# Design review: a minibinder for a Rokubacteria cupin

The target is a cupin type-2 domain-containing protein from unclassified Candidatus Rokubacteria, possibly represented here by a single domain.

Target sequence: MPIASLFDGQAPGSIIVSRKKDYPVVTFDGSSERWTVLGAGLFQGKIRAVVSTLGARSRGVTTEKVVIKPGQMKLFYVLQGKVVLHYNGDRHVLETGDSALLDGGTPHGWENLGGKQAAALWVILG

Starting binder, 85 residues: MSEREDLIRILVEALRELDEENPEDRDQIREVIREAIKEYGKFRNMTLQSYIQYIARRLESHGFSPDVIIDFAANFEERYRRRNR

Folding the sequences together gives this model.
């Protein structure tokens, strides 16, 4: 794929291939959460995707600082483990293979109450 | 143009997008840029990953949300890859 088409993001029929070795990895002070940032945005808008891992009996970092823009949507998909998704003060227990579609502008976060590492996919549309 | 100069330009471009979308955060973004440039001189042996992680933590310490940090990390890596390909 031509390098220019990666940065236009607007070309119909484009593909962006990303390799595991090239993904940025982000960790945060005071948290066992580790984010692997998948490919850049595509086409007419920005799509972000993150695979996050969260250590045993740990809380994720995101509950009160996740609001960037009104109307941002997120898909949360549990890749491994049993977790709690917090959304607008409510608690949702989700297991491997479960998913949720949520408003990213509403307070949310997640935690792993289990004894083993959990993993989830976040797809952020906005 | 040296690799250092290219990296600084890419950093400023990636962080400037945040500034345009969040004018109230301009001072904070400028401080992160200053910190990142200062630390680049110390990190000649750093990988791209280590540098991205450093900047992400500076953004976090200045109160930027995880979504902003994700946008930065993705944009910075793409711009860096484009320059090196």

The site on the target combines a loop running from Pro24 to Asp29 with strands bearing hydrophobic Trp35 and Val50 and positively charged Arg48 and Lys74. The starting binder lays helix 3 along the loop and helix 4 across the strands.

All structures and binding outcomes here are computed, and none is measured. Each candidate is made from the current lead, initially the starting binder, and compared with it.

## Leu48Arg and Tyr51Leu

Leu48Arg and Tyr51Leu, in helix 3, give a predicted gain and are carried forward. Neither original residue holds a steady target contact. Afterwards, binder Arg48 grazes target Asp22, while Leu51 remains unengaged. Charge attraction may help, but the two changes are not tested separately.

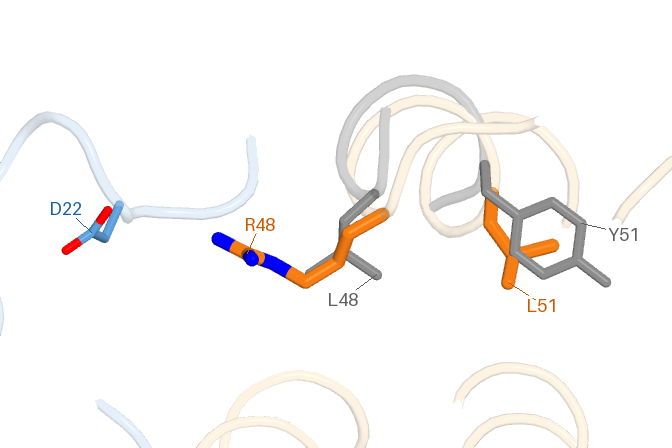
Leu48Arg and Tyr51Leu with target Asp22, showing old side chains in gray, new ones in orange and target residues in blue. Here and below, any dashes link polar atoms that lie close in one sampled model; the discussion ignores those that don't recur across predictions.

## Asn75Tyr

Asn75Tyr, in helix 4, leaves predicted binding about level and is not kept. Asparagine hydrogen-bonds to target Arg48, whereas tyrosine finds no lasting partner. New contacts elsewhere, including a salt bridge from binder Arg57 to target Asp29, may compensate.

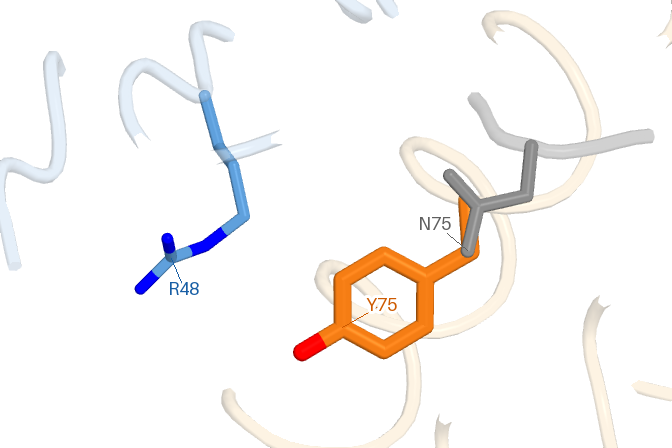
Asn75Tyr with target Arg48.

## Asn22Tyr and Gln53Val

Pairing Asn22Tyr in a loop with Gln53Val in helix 3 brings a predicted loss, so the current lead stands. The tyrosine adds packing against target Lys69. Valine, however, only brushes target Val25 and Thr27 and cannot replace glutamine's hydrogen bonds to that threonine's backbone and side chain. Losing those bonds is the likelier cause.

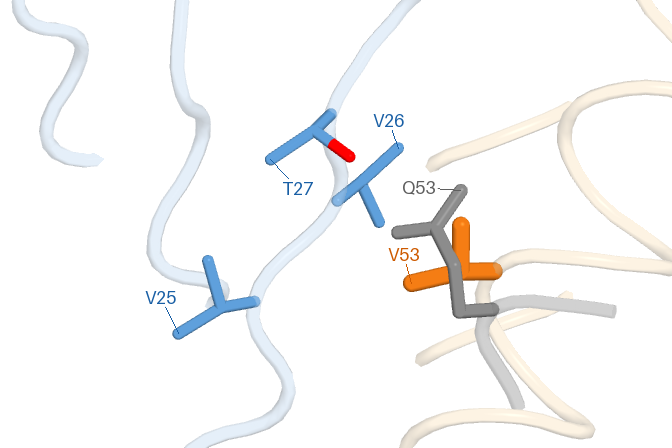
Gln53Val with target Val25, Val26 and Thr27.

## Phe64Ala

The loop change Phe64Ala yields a predicted gain and joins the current lead. Neither side chain steadily contacts the target, so direct contacts do not explain the result. Binder Ile70 now reaches target Ile124, suggesting that removing the ring lets helix 4 settle differently.

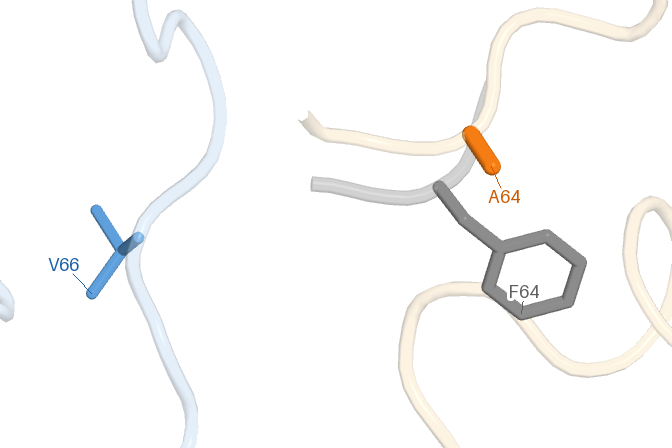
Phe64Ala with target Val66.

## Arg48Gln, Ile52Asn, Gln53Phe and Ile69Gln

Arg48Gln, Ile52Asn, Gln53Phe and Ile69Gln together cause a large predicted loss and are discarded. This candidate cannot be placed reliably on the target. In the current lead, Arg48 and Gln53 hydrogen-bond to target Asp22 and Thr27 respectively, while Ile52 and Ile69 rest against target Pro24 and Phe28. Making both isoleucines polar while removing glutamine's amide at position 53 plausibly undermines helices 3 and 4 at once.

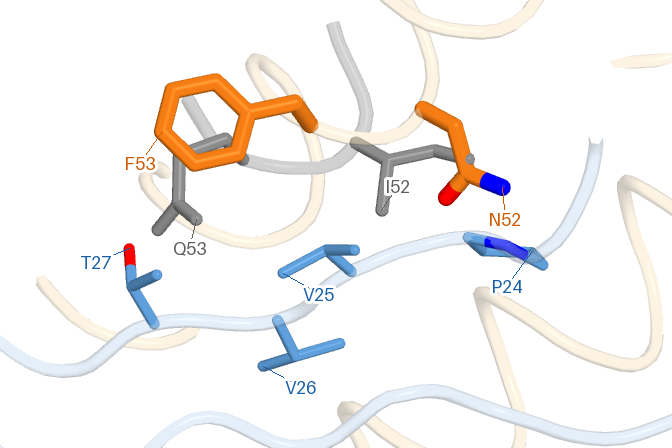
Gln53Phe and Ile52Asn with target Pro24 through Thr27.

## Glu60Leu and Ala74Ser

With Glu60Leu in helix 3 and Ala74Ser in helix 4, the prediction is essentially unchanged, and neither is retained. Leucine preserves glutamate's packing against target Phe28 but drops its hydrogen bond to the target Asp29 backbone. Serine, small like alanine, still lies against target Arg48. The preserved packing may explain the tolerance.

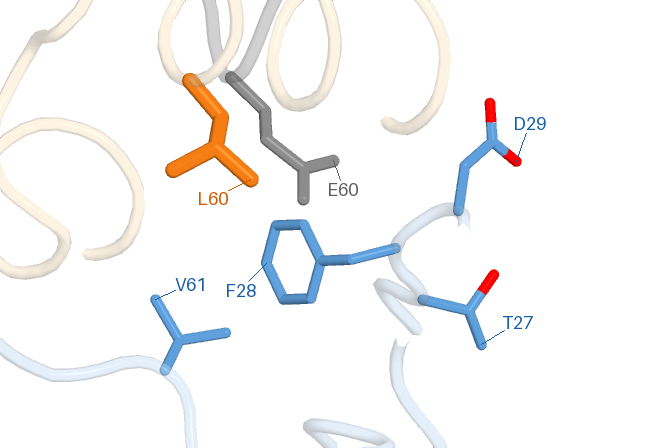
Glu60Leu with target Thr27, Phe28, Asp29 and Val61.

## Glu60Lys, Pro66Gly, Ile70Trp and Ala73Asn

Combining Glu60Lys, Pro66Gly, Ile70Trp and Ala73Asn produces a large predicted loss, and the candidate is dropped. Its placement is too uncertain to assign contacts. In the current lead's helix 4, Pro66 and Ile70 both meet target Trp35, and Ile70 also touches target Val50 and Ile124. Tryptophan may overfill this hydrophobic patch, and glycine may loosen the helix. Replacing Glu60 beside target Phe28, or little Ala73 near target Val26 and Val37, could also contribute.

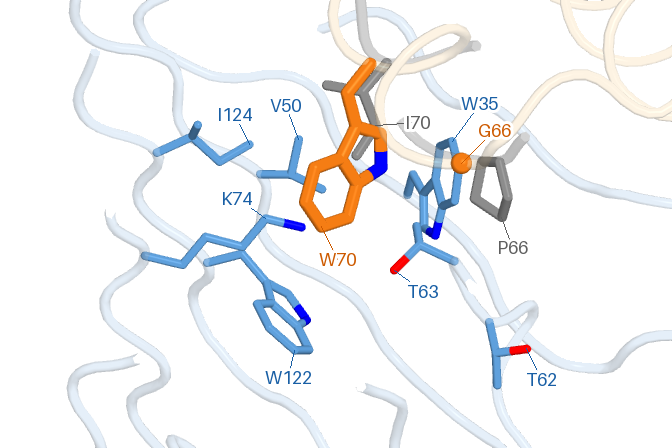
Ile70Trp and Pro66Gly with target residues including Trp35, Val50, Thr62 and Ile124.

## Arg48Lys and Ile52Val

Arg48Lys and Ile52Val, in helix 3, make little predicted difference and are set aside. Arginine's hydrogen bond to the target Asp22 backbone and isoleucine's packing against target Pro24 both fade to glancing contacts. Charge and hydrophobic character survive, however, and binder Ala56 now meets target Val26, which may offset the looser fit.

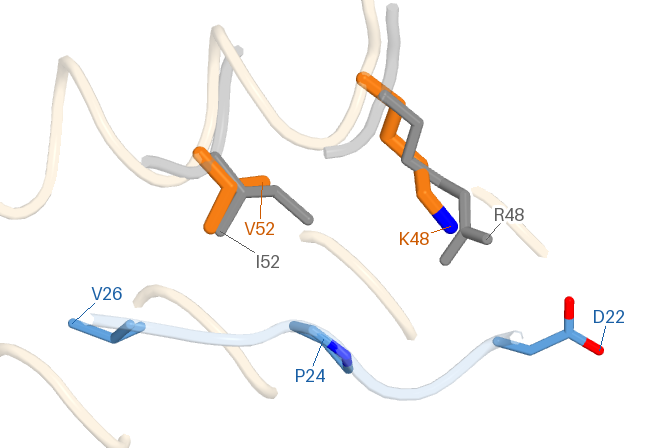
Ile52Val and Arg48Lys with target Asp22, Pro24 and Val26.

## Glu60His and Asn75Asp

Glu60His and Asn75Asp deliver a predicted gain, making this candidate the current lead. Histidine stays against target Phe28 without glutamate's hydrogen bond to target Asp29, and aspartate gives up asparagine's bond to target Arg48. Binder Ala56 gains packing against target Val26, while binder Arg57 and Pro66 each lose some packing. The contacts offer no clear explanation, though a ring may suit Phe28 and removing a negative charge may suit Asp29.

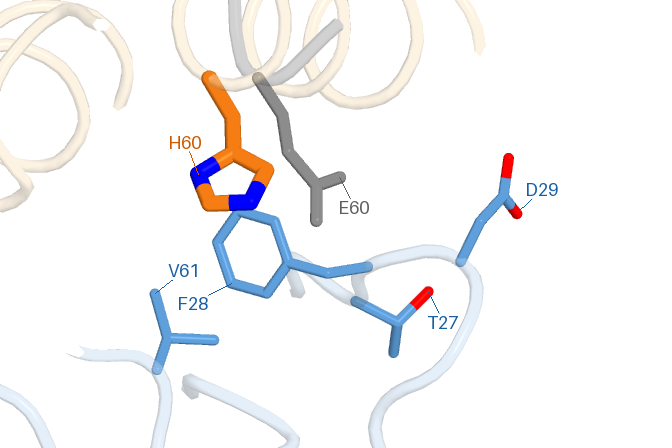
Glu60His with target Thr27, Phe28, Asp29 and Val61.

## Ser61Lys, Pro66Asn, Glu77Gln and Glu78Ala

Ser61Lys, Pro66Asn, Glu77Gln and Glu78Ala add up to a predicted gain, and all are kept. Position 61, in helix 3, has no steady target contact either way. In helix 4, Asn66 keeps proline's contact with target Trp35 and trades packing against target Thr63 for a hydrogen bond to the target Val61 backbone, which proline's side chain cannot make.

Binder Gln77 retains contact with target Pro24, and Ala78 gives up a faint touch on target Leu42. Both now meet target Ala40, whose nonpolar surface may prefer uncharged neighbours. No single change can be credited.

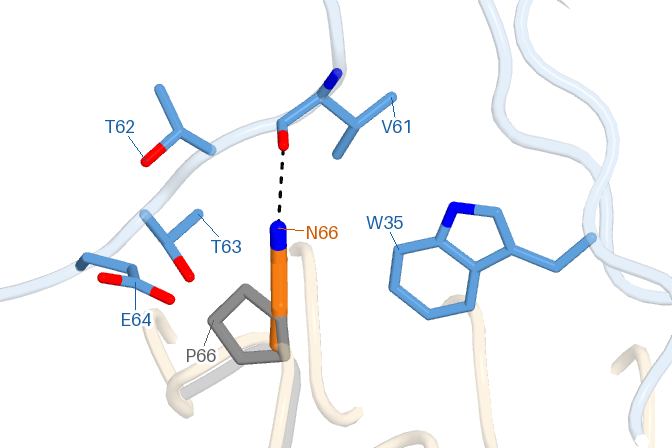
Pro66Asn with target Trp35 and Val61 through Glu64.

## Tyr54Ala and Arg57Leu

Tyr54Ala and Arg57Leu, in helix 3, are predicted to be roughly neutral and are not adopted. Position 54 is unengaged before and after. Arginine's hydrogen bonds to target Thr27 and salt bridge to target Asp29 give way to leucine packing against target Phe28. Hydrophobic contact apparently can stand in for those polar bonds, perhaps helped by binder Ala73 meeting target Val37.

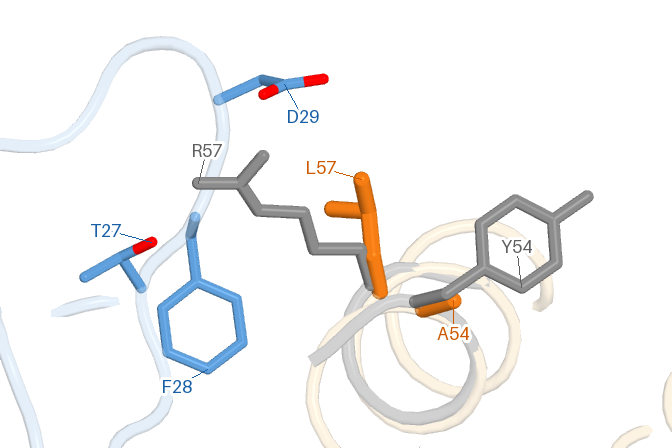
Arg57Leu and Tyr54Ala with target Thr27, Phe28 and Asp29.

## Met1His and Val32Ala

Met1His at the amino terminus and Val32Ala in helix 2 bring no clear predicted gain or loss, so the current lead stays. Neither position engages the target in either form, consistent with that result, although binder Ile69 picks up contact with target Phe28.

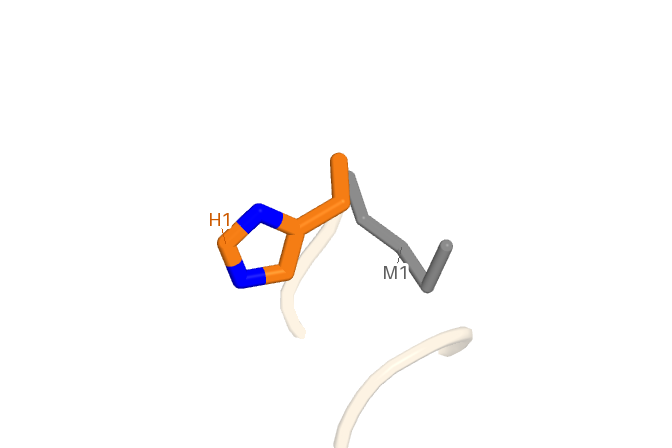
Met1His, with no target residue near enough to draw.

## Glu21Arg, Arg48Asn, Arg57Lys and Ala73Gly

The candidate carrying Glu21Arg, Arg48Asn, Arg57Lys and Ala73Gly shows a large predicted loss and is rejected. The binder shifts, with position 21 in helix 1 moving from target Met1 to Phe43. Binder Asn48 lacks arginine's bond to target Asp22. Binder Lys57 keeps the salt bridge to target Asp29 but loses the hydrogen bonds to target Thr27, whose backbone also parts from binder Gln53. Glycine retains only a light touch on target Pro24 and may destabilize helix 4. A disrupted grip on the target loop is a plausible joint cause.

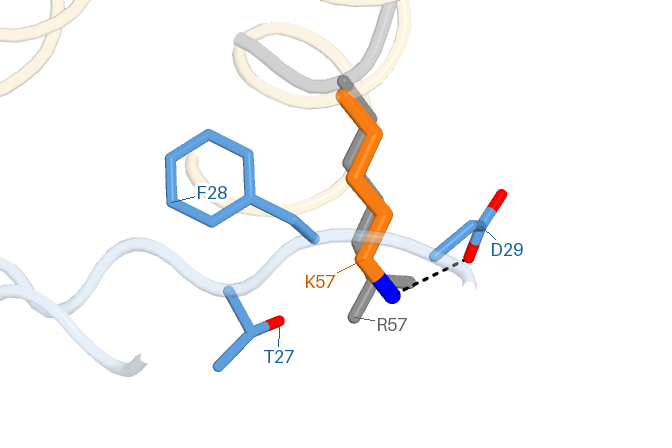
Arg57Lys with target Thr27, Phe28 and Asp29.

## Asn22Asp, Gln28Met, Arg57Glu and Gln77Glu

For Asn22Asp, Gln28Met, Arg57Glu and Gln77Glu, the result is a predicted loss, and none is kept. Binder Glu57 forfeits arginine's polar bonds and puts a negative charge beside target Asp29. Since leucine is tolerated here, repulsion seems a better explanation than the missing bonds alone. Binder Asp22 also loses asparagine's hydrogen bond to target Lys69, and Met28 in helix 2 loses a slight contact with target Lys65. Position 77 packs as before.

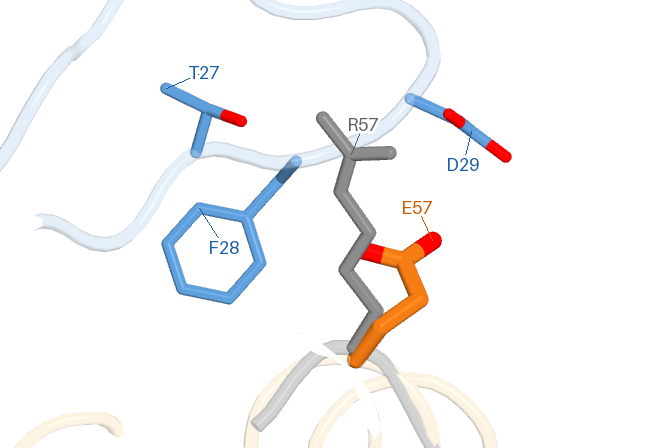
Arg57Glu with target Thr27, Phe28 and Asp29.

## Glu17Lys and Asn22Phe

Glu17Lys in helix 1 and Asn22Phe in the following loop lead to a predicted loss and are dropped. Lysine loses a marginal contact with target Met1. Phenylalanine skims target Arg48 and Lys69 but cannot reproduce asparagine's hydrogen bond to the latter. Binder Arg48 and Asn66 also lose their bonds to the target backbone, so the cost may be distributed, despite new salt bridges from binder Asp67.

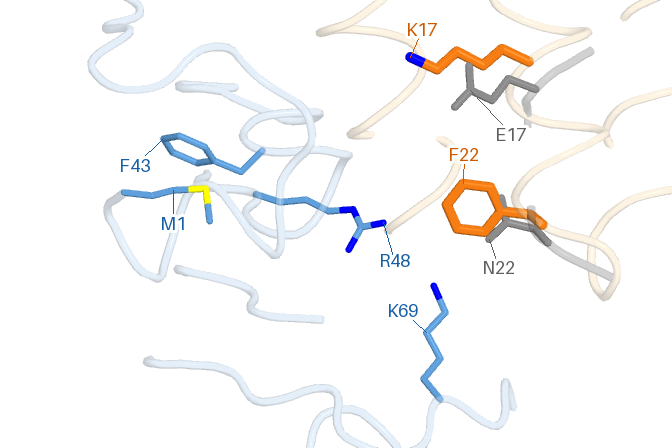
Asn22Phe and Glu17Lys with target Met1, Phe43, Arg48 and Lys69.

## Gln49Trp and Ala74Leu

Gln49Trp in helix 3 and Ala74Leu in helix 4 register a predicted loss, leaving the current lead in place. Tryptophan lies along target Asp22, Tyr23 and Pro24, sacrificing glutamine's hydrogen bond to the target Val25 backbone. Leucine presses against target Val37 and Gly39, where alanine only grazes Val37 and Ala40. The added bulk may displace neighbours, since binder Ile52 loses target Pro24 and binder Arg48 loses its hydrogen bond.

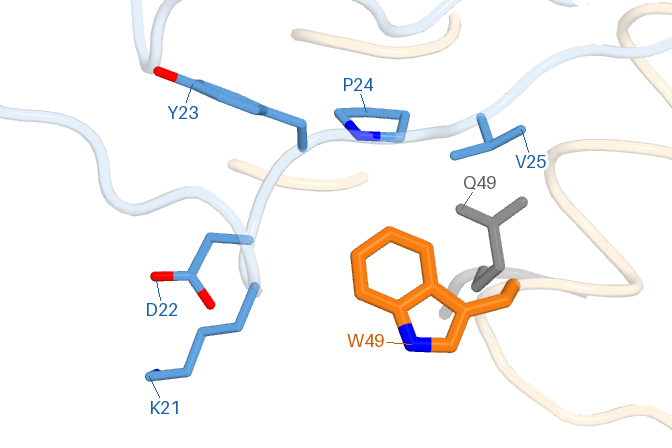
Gln49Trp with target Lys21 through Val25.

## The resulting design

The best design carries Leu48Arg, Tyr51Leu, Glu60His, Ser61Lys, Phe64Ala, Pro66Asn, Asn75Asp, Glu77Gln and Glu78Ala. It shows a large predicted gain over the starting binder, with a confidently modelled interface.

Final sequence: MSEREDLIRILVEALRELDEENPEDRDQIREVIREAIKEYGKFRNMTRQSLIQYIARRLHKHGASNDVIIDFAADFQARYRRRNR

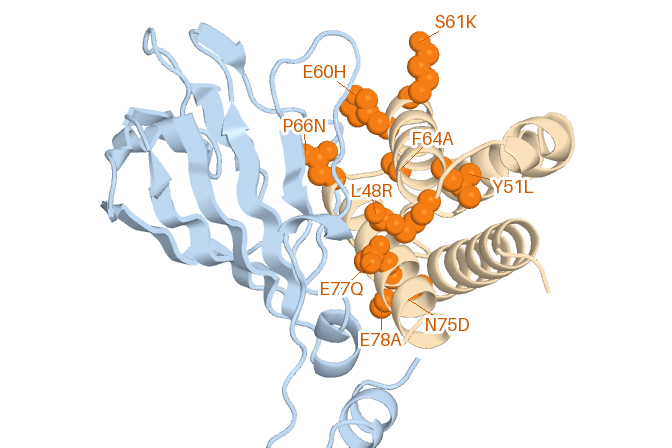
The whole final complex, with the target pale blue, the binder pale orange and side chains that differ from the start as orange spheres.

## What this target wants from a binder

Along helix 3, the predictions favor side chains that hydrogen-bond to the target backbone: binder Arg48, Gln49 and Gln53 reach target Asp22, Val25 and Thr27 respectively. Nonpolar Ile52 and Ala56 cover target Pro24 and Val26, and His60 meets target Phe28. Position 57 accepts arginine or leucine.

On helix 4, they favor aliphatic Ile69 and Ile70 at the hydrophobic patch around target Trp35, with acidic Asp67 and Asp71 pairing with target Lys74 and Arg48. Binder Asn66 adds a bond to the target backbone, and uncharged Gln77 and Ala78 sit against target Ala40. Outside the helices, binder Asn22 appears worth keeping, since every candidate replacing it shows a predicted loss, though always alongside other changes.

The predictions argue against negative charge at binder position 57, hydrophobic replacements for Gln53, polar replacements for Ile52 and Ile69, and extra bulk at positions 49, 70 and 74. Each of these cautions is inferred from changes made in combination.